The target is the phosphocarrier protein HPr from Lentisphaera.

Target sequence: MYTIDATVNNIHGIHCRPSSAIVKGAKSFESSITVNADGQTANLTNILELISLGLPQGASVSISAEGSDEEAAAKKIAELFEEIYDYPDK

Starting minibinder, the first template: SNSFYNNLEGLDELERIMDRAFERGDIEAMGEIILEINDAIDAAAGDRDSDLFKRLMRLYRAAEEKLYELLAAAAQ

Modelled complex:
Amino acid sequence: MYTIDATVNNIHGIHCRPSSAIVKGAKSFESSITVNADGQTANLTNILELISLGLPQGASVSISAEGSDEEAAAKKIAELFEEIYDYPDK
Amino acid sequence: SNSFYNNLEGLDELERIMDRAFERGDIEAMGEIILEINDAIDAAAGDRDSDLFKRLMRLYRAAEEKLYELLAAAAQ
């Protein structure tokens, strides 16, 4: 198991479009990936679980991956959680 | 269902599927539809002025609104 922390940077948080990108990214790995925020968890095979976490800008998450590619998986998912999807001046 | 579409006729069918899922309160189906729409948006993003991309963006916004309405109703 590999665990890494990330902070949500997207101005509107992890709504449907960032959640789709994260779930899509998770599908490219063999590892099982879960996200914990404030004692709630989401499996990244299920977009509804991720959306239901209700993660605003600035939210801290813990990403845990377990499998043959667990380190690469966790690191990539952390990048996706921290990515900017919504731009205020565009 | 595997409703990944790159053309306007496919999107008419996807919209009907989405409307029926919403009428039934099918939250799981709405989640799958949002994944499919966003995959299609990513595939069409090379031409953001196309009718396909514009239609996909409108469909995405409607799907997102409907999903949040279903989630709010389920929480009551």

All structures here are predicted, and each effect on binding is computed from the modelled interface rather than measured.

## Design 1

The binder receives p.Leu67Gln and p.Leu71Ala in helix 3, where Leu67 rests against target Leu48 and Leu71 grazes target Ile51. Predicted affinity falls sharply. The model finds no reliable complex, perhaps because both changes remove nonpolar surface facing a hydrophobic patch.

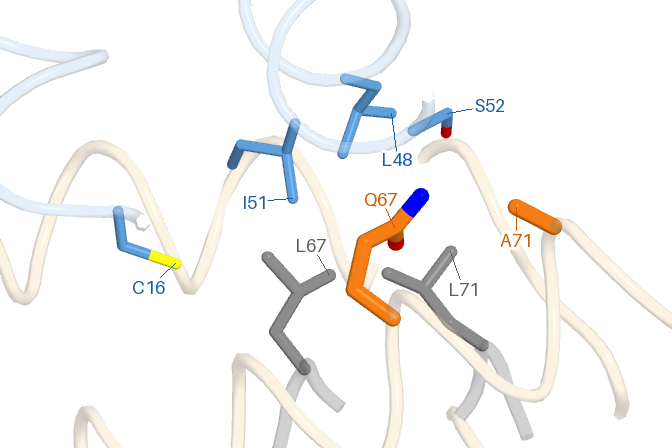
Changes p.Leu67Gln and p.Leu71Ala near target Leu48 and Ile51, with old side chains gray, new ones orange and target residues blue. Throughout, dashed lines are the polar contacts of just the one model drawn; the discussion ignores those that don't recur across predictions.

## Design 2

In helix 2, p.Asn38Asp accompanies p.Ile41Gln. Asn38 hydrogen-bonds to target Arg17 and Ser20, while Ile41 brushes that arginine. The pair is computed to be highly unfavorable. No dependable pose emerges, suggesting that added negative charge near Arg17 is not enough.

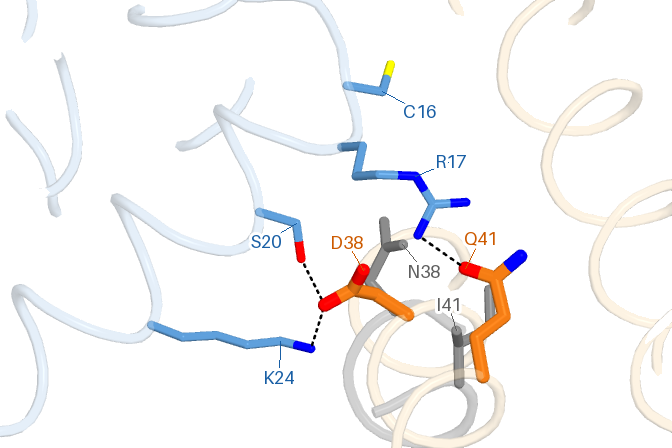
Changes p.Asn38Asp and p.Ile41Gln beside target Arg17 and Ser20.

## Design 3

This design combines p.Asp42Met and p.Glu64Leu. Asp42 forms salt bridges with target Arg17 and Lys24; Glu64 hydrogen-bonds to target His15 and the Cys16 backbone. A much weaker binder is expected. Its placement is uncertain, plausibly because nonpolar side chains cannot replace those bonds.

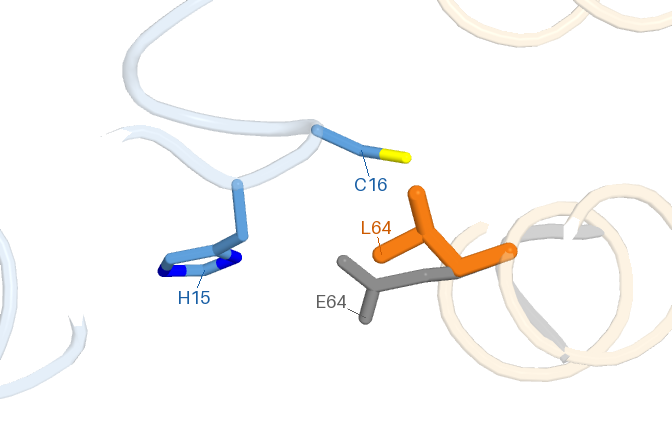
Change p.Glu64Leu, overlaid on the template's pose, near target His15 and Cys16.

## Design 4

Changes p.Asn38His and p.Asp42Tyr replace residues bonded to target Arg17, and respectively to Ser20 and Lys24. By the model, binding becomes far less likely. There is no trustworthy pose; the rings may crowd this polar site, which also loses a negative charge.

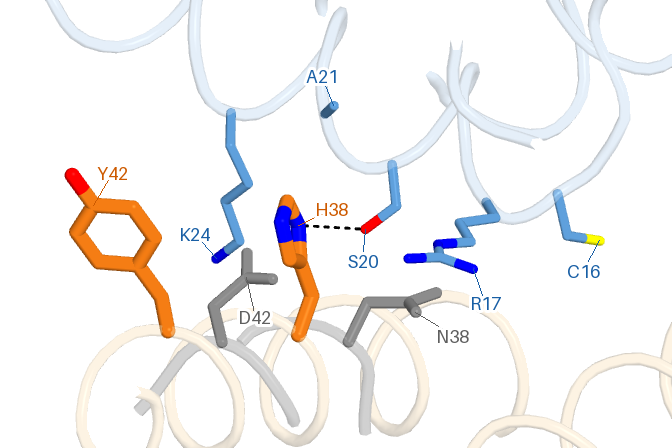
Changes p.Asn38His and p.Asp42Tyr facing target Arg17, Ser20 and Lys24.

## Design 5

Here p.Leu35Gln joins p.Glu64Gly. Leu35 lies against target Ser20, Val23 and Ile47, and Glu64 holds target His15 and Cys16. Predicted affinity drops steeply, leaving no convincing complex. Lost packing, lost hydrogen bonds or a helix loosened by glycine could each contribute.

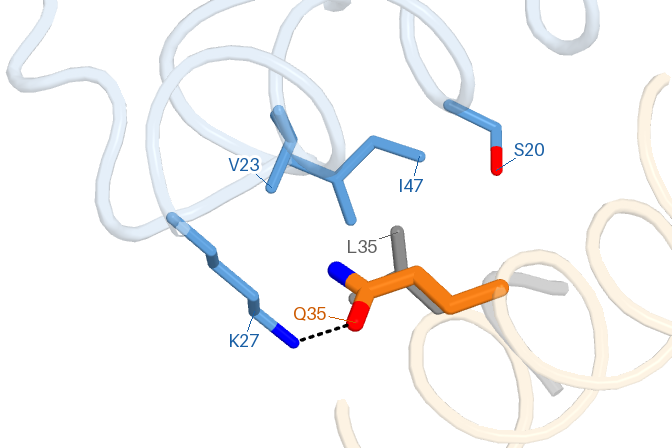
Change p.Leu35Gln near target Ser20, Val23 and Ile47.

## Design 6

Changes p.Ile27Val and p.Leu67Phe alter residues that both touch target Leu48. The result is computed to be unfavorable. Both retain that contact and Phe67 also reaches target Cys16 and Ile51, but binder Glu64 loses its bond to the Cys16 backbone. The extra packing may not repay that loss.

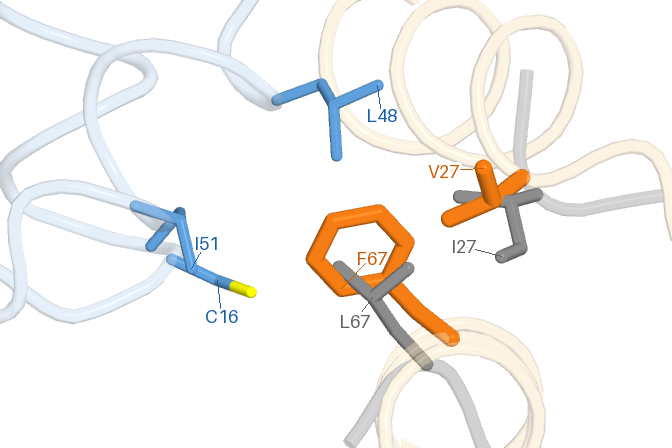
Changes p.Leu67Phe and p.Ile27Val around target Cys16, Leu48 and Ile51.

## Design 7

On its own, p.Glu64Leu replaces the hydrogen-bonding partner of target His15 and Cys16. Predicted affinity plunges. The model cannot place the binder reliably, which suggests that position 64 needs a polar group.

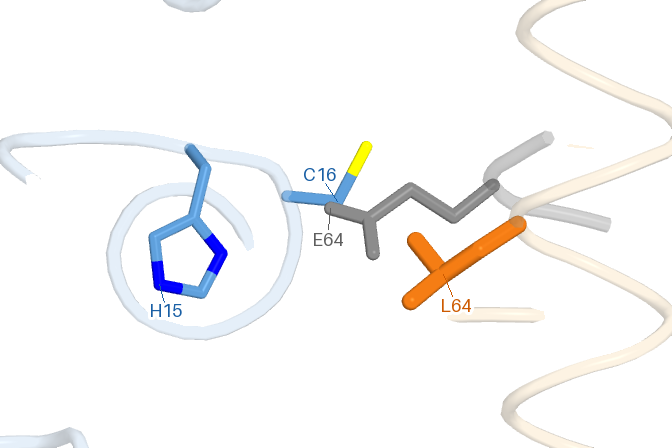
Change p.Glu64Leu beside target His15 and Cys16.

## Design 8

The changes are p.Ile34Leu, at a contact with target Cys16, and p.Leu71Tyr, at a glancing contact with target Ile51. This is expected to be a far weaker binder. Without a credible pose, a poor fit of either side chain is only a guess.

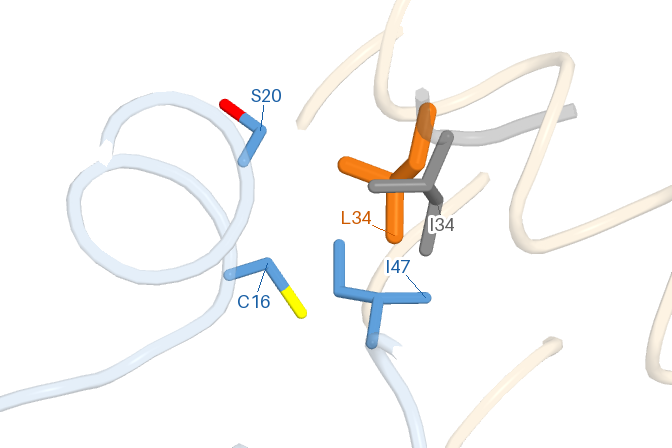
Change p.Ile34Leu near target Cys16, Ser20 and Ile47.

## Design 9

This design carries p.Leu35Arg and p.Leu71Asp. Leu35 nestles among target Ser20, Val23 and Ile47, while Leu71 skims target Ile51. The combination is computed to be strongly unfavorable. No clear binding mode remains, possibly because charges are costly to bury against nonpolar residues.

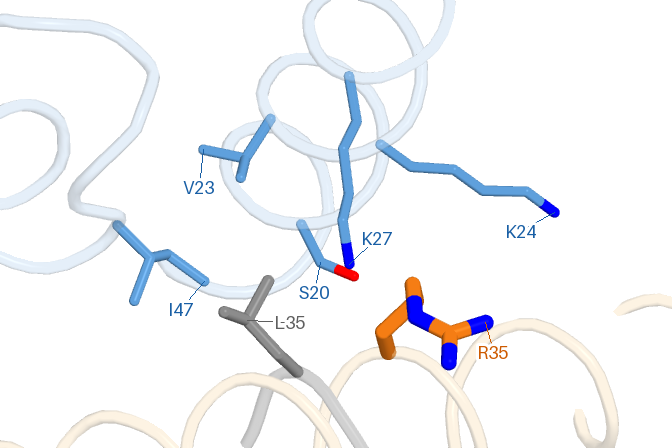
Change p.Leu35Arg near target Val23, Lys24, Lys27 and Ile47.

## Design 10

Together, p.Asn38Asp and p.Glu64Phe replace the partner of target Arg17 and Ser20 and that of target His15 and Cys16. The model rates binding much less likely and settles on no pose. Losing Glu64 could suffice, judging by design 7.

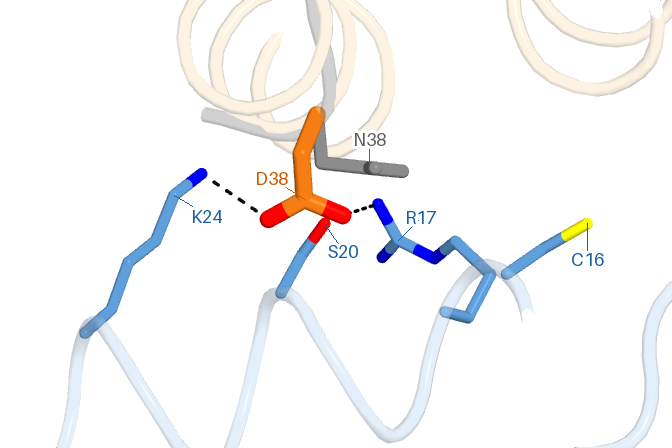
Change p.Asn38Asp facing target Arg17 and Ser20.

## Design 11

Changes p.Ile34Leu and p.Leu67Gln affect contacts with target Cys16 and Leu48, respectively. A large fall in predicted affinity follows, and the complex is poorly defined. Glutamine may suit Leu48 badly, but neither change is tested alone.

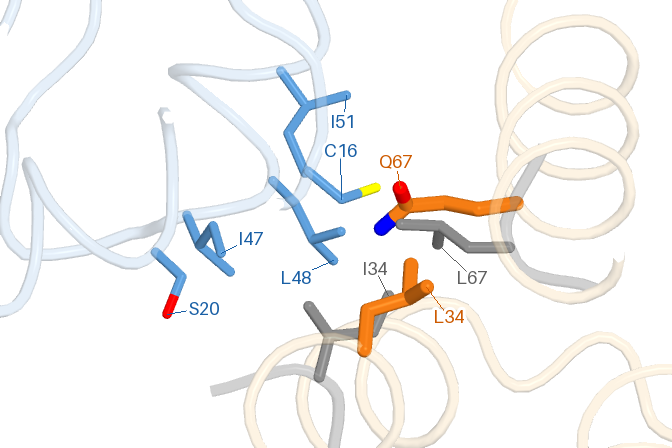
Changes p.Leu67Gln and p.Ile34Leu near target Cys16 and Leu48.

## Design 12

Here p.Asp42Trp is paired with p.Tyr68Leu. Asp42 bridges target Arg17 and Lys24, and Tyr68 covers target Cys16 and Ile51. The binder is expected to be much weaker. Its position is unresolved; lost charge pairing and lost aromatic packing are both plausible causes.

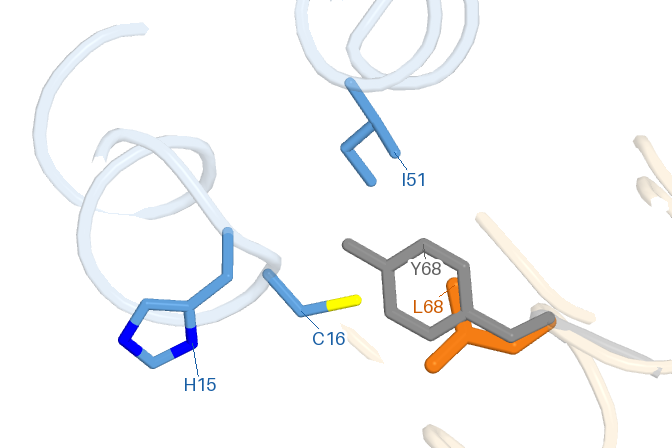
Change p.Tyr68Leu, overlaid on the template's pose, near target His15, Cys16 and Ile51.

## Design 13

The template, still the starting sequence, receives p.Ile27Leu and p.Tyr60Met. Ile27 contacts target Leu48; Tyr60 leans on target Cys16 and Arg17 and hydrogen-bonds to the latter's backbone. Predicted affinity rises, and this becomes the template.

Both new residues touch the target only lightly. Binder Ile41 now packs against target Arg17, and binder Glu64 against target His15, although binder Asn38 loses its bond to Ser20 and binder Tyr68 its contact with Cys16. Removing the tyrosine ring may let neighbors settle closer, but neither change can be credited alone.

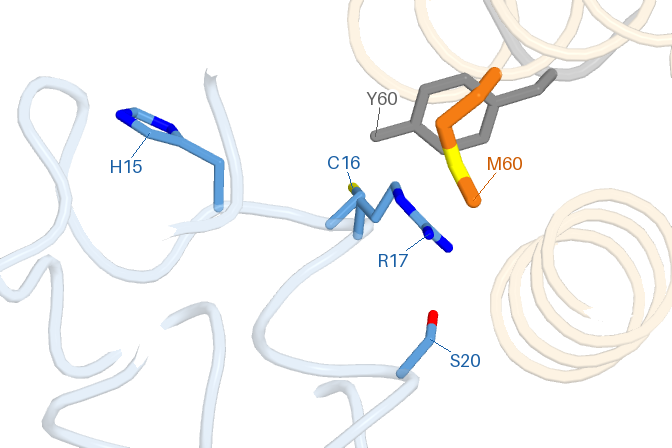
Change p.Tyr60Met near target Cys16, Arg17 and Ser20.

## Design 14

The single change p.Ile34Val shortens a helix 2 residue lying against target Cys16. It is computed to be favorable and is carried forward. Valine keeps the same contact, so the contacts offer no explanation; a smaller branched side chain may simply fit better.

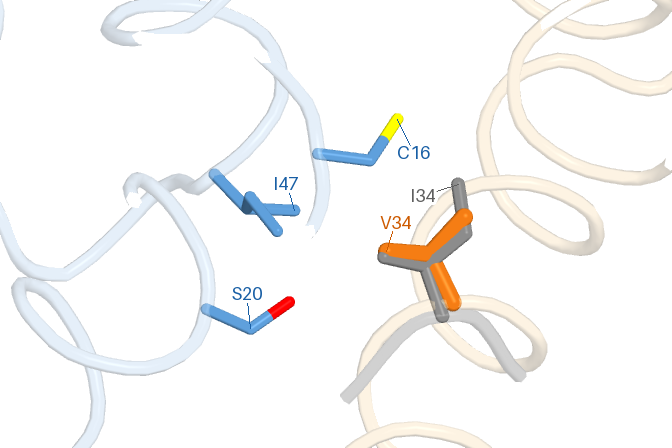
Change p.Ile34Val beside target Cys16, Ser20 and Ile47.

## Design 15

Changes p.Phe4Gln, in a loop, and p.Ile17Met, in helix 1, involve binder residues with no consistent target contact. This design is more likely to bind, by the model, and becomes the template. Neither new residue engages the target steadily, so any benefit is presumably indirect.

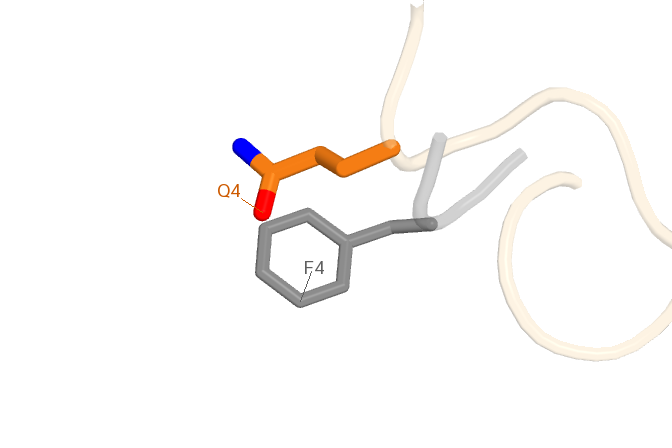
Change p.Phe4Gln, with the old binder overlaid on the new pose and no target residue close enough to draw.

## Design 16

This design combines p.Asn6Gln, at a loop position without lasting target contact, and p.Glu64Asn, at the partner of target His15 and Cys16. Predicted affinity falls. Asn64 keeps the Cys16 backbone bond but loses His15, probably through shorter reach or lost charge. New packing of binder Leu67 on Cys16 and binder Tyr68 on His15 apparently does not compensate.

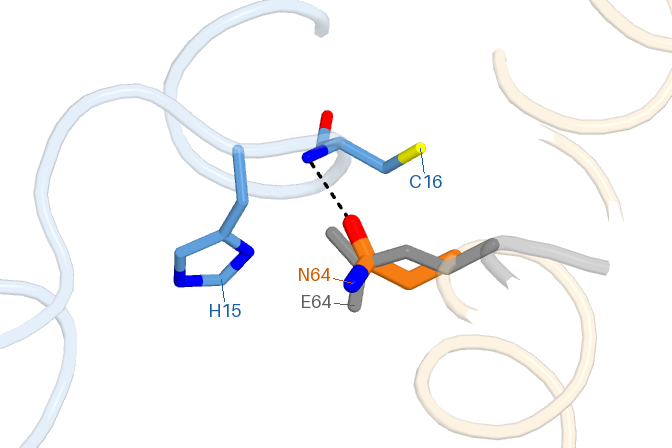
Change p.Glu64Asn beside target His15 and Cys16.

## Design 17

With p.Leu71Lys, the binder changes a residue that only grazes target Ile51 and Ser52. A weaker binder is expected. Yet Lys71 hydrogen-bonds to Ser52, and both it and binder Leu67 pack against Ile51. These gains do not explain the outcome; partly burying a charge may cost more than they return.

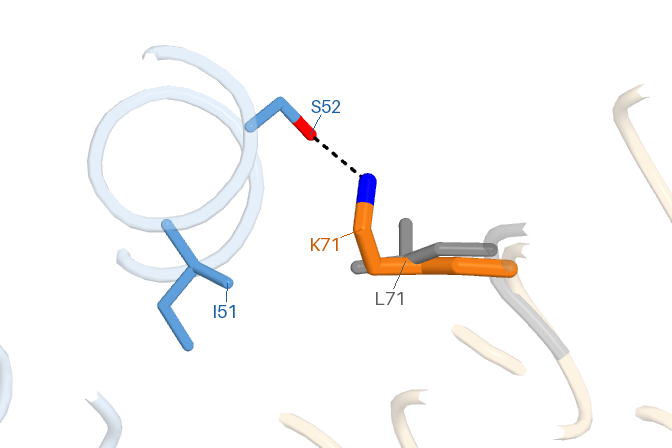
Change p.Leu71Lys near target Ile51 and Ser52.

## Design 18

Here p.Asn38Ser accompanies p.Glu64Asn. Asn38 bonds to target Arg17 and touches Ser20; Glu64 bonds to target His15 and Cys16. The pair is computed to be unfavorable. Ser38 bonds to target Lys24 instead, Asn64 loses His15, and binder Ile41 and Asp42 let go of Arg17, though binder Leu67 gains Cys16. A looser hold on Arg17 and His15 is the likely cost.

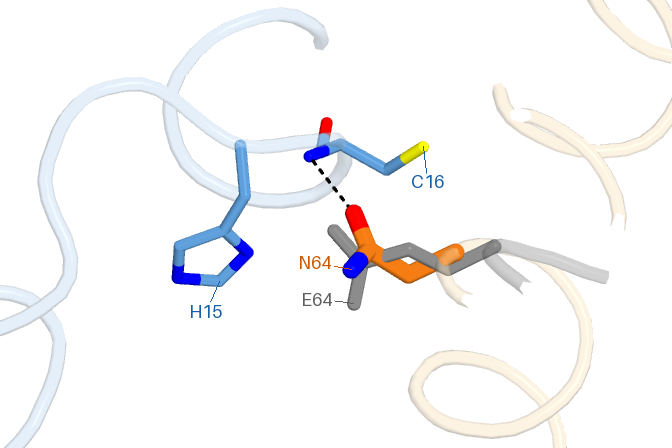
Change p.Glu64Asn facing target His15 and Cys16.

## What the target wants

Design 15 is the best overall and is expected to be a much stronger binder than the start, with a confidently modelled interface. It carries p.Phe4Gln, p.Ile17Met, p.Ile27Leu, p.Ile34Val and p.Tyr60Met.

Final sequence: SNSQYNNLEGLDELERMMDRAFERGDLEAMGEIVLEINDAIDAAAGDRDSDLFKRLMRLMRAAEEKLYELLAAAAQ

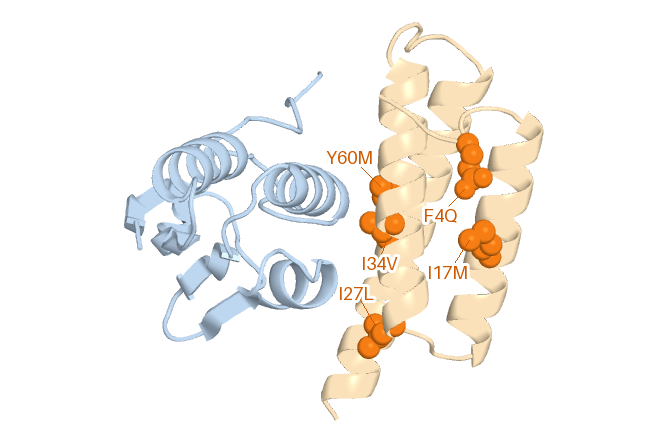
The final complex, with the target pale blue, the binder pale orange and side chains differing from the start as orange spheres.

The predictions favor polar partners for the target's polar sites. Binder position 64 is best as glutamate, reaching both His15 and the Cys16 backbone. Binder Asn38, Ile41 and Asp42 surround target Arg17, while binder Asp39, never varied, pairs with target Lys24.

They also favor hydrophobic cover alongside: binder Leu35 against target Val23 and Ile47, binder Leu27 and Leu67 against Leu48, binder Tyr68 against Ile51, and a compact valine at 34 against Cys16. Tyrosine at binder position 60 appears dispensable.

Single changes argue against leucine at 64 and lysine at 71. Paired changes argue, less directly, against polar residues at 35 or 67, bulky uncharged residues at 42, and replacing Asn38. In these predictions, extra contacts alone do not ensure a better binder, particularly when Glu64's hydrogen bonds are disturbed.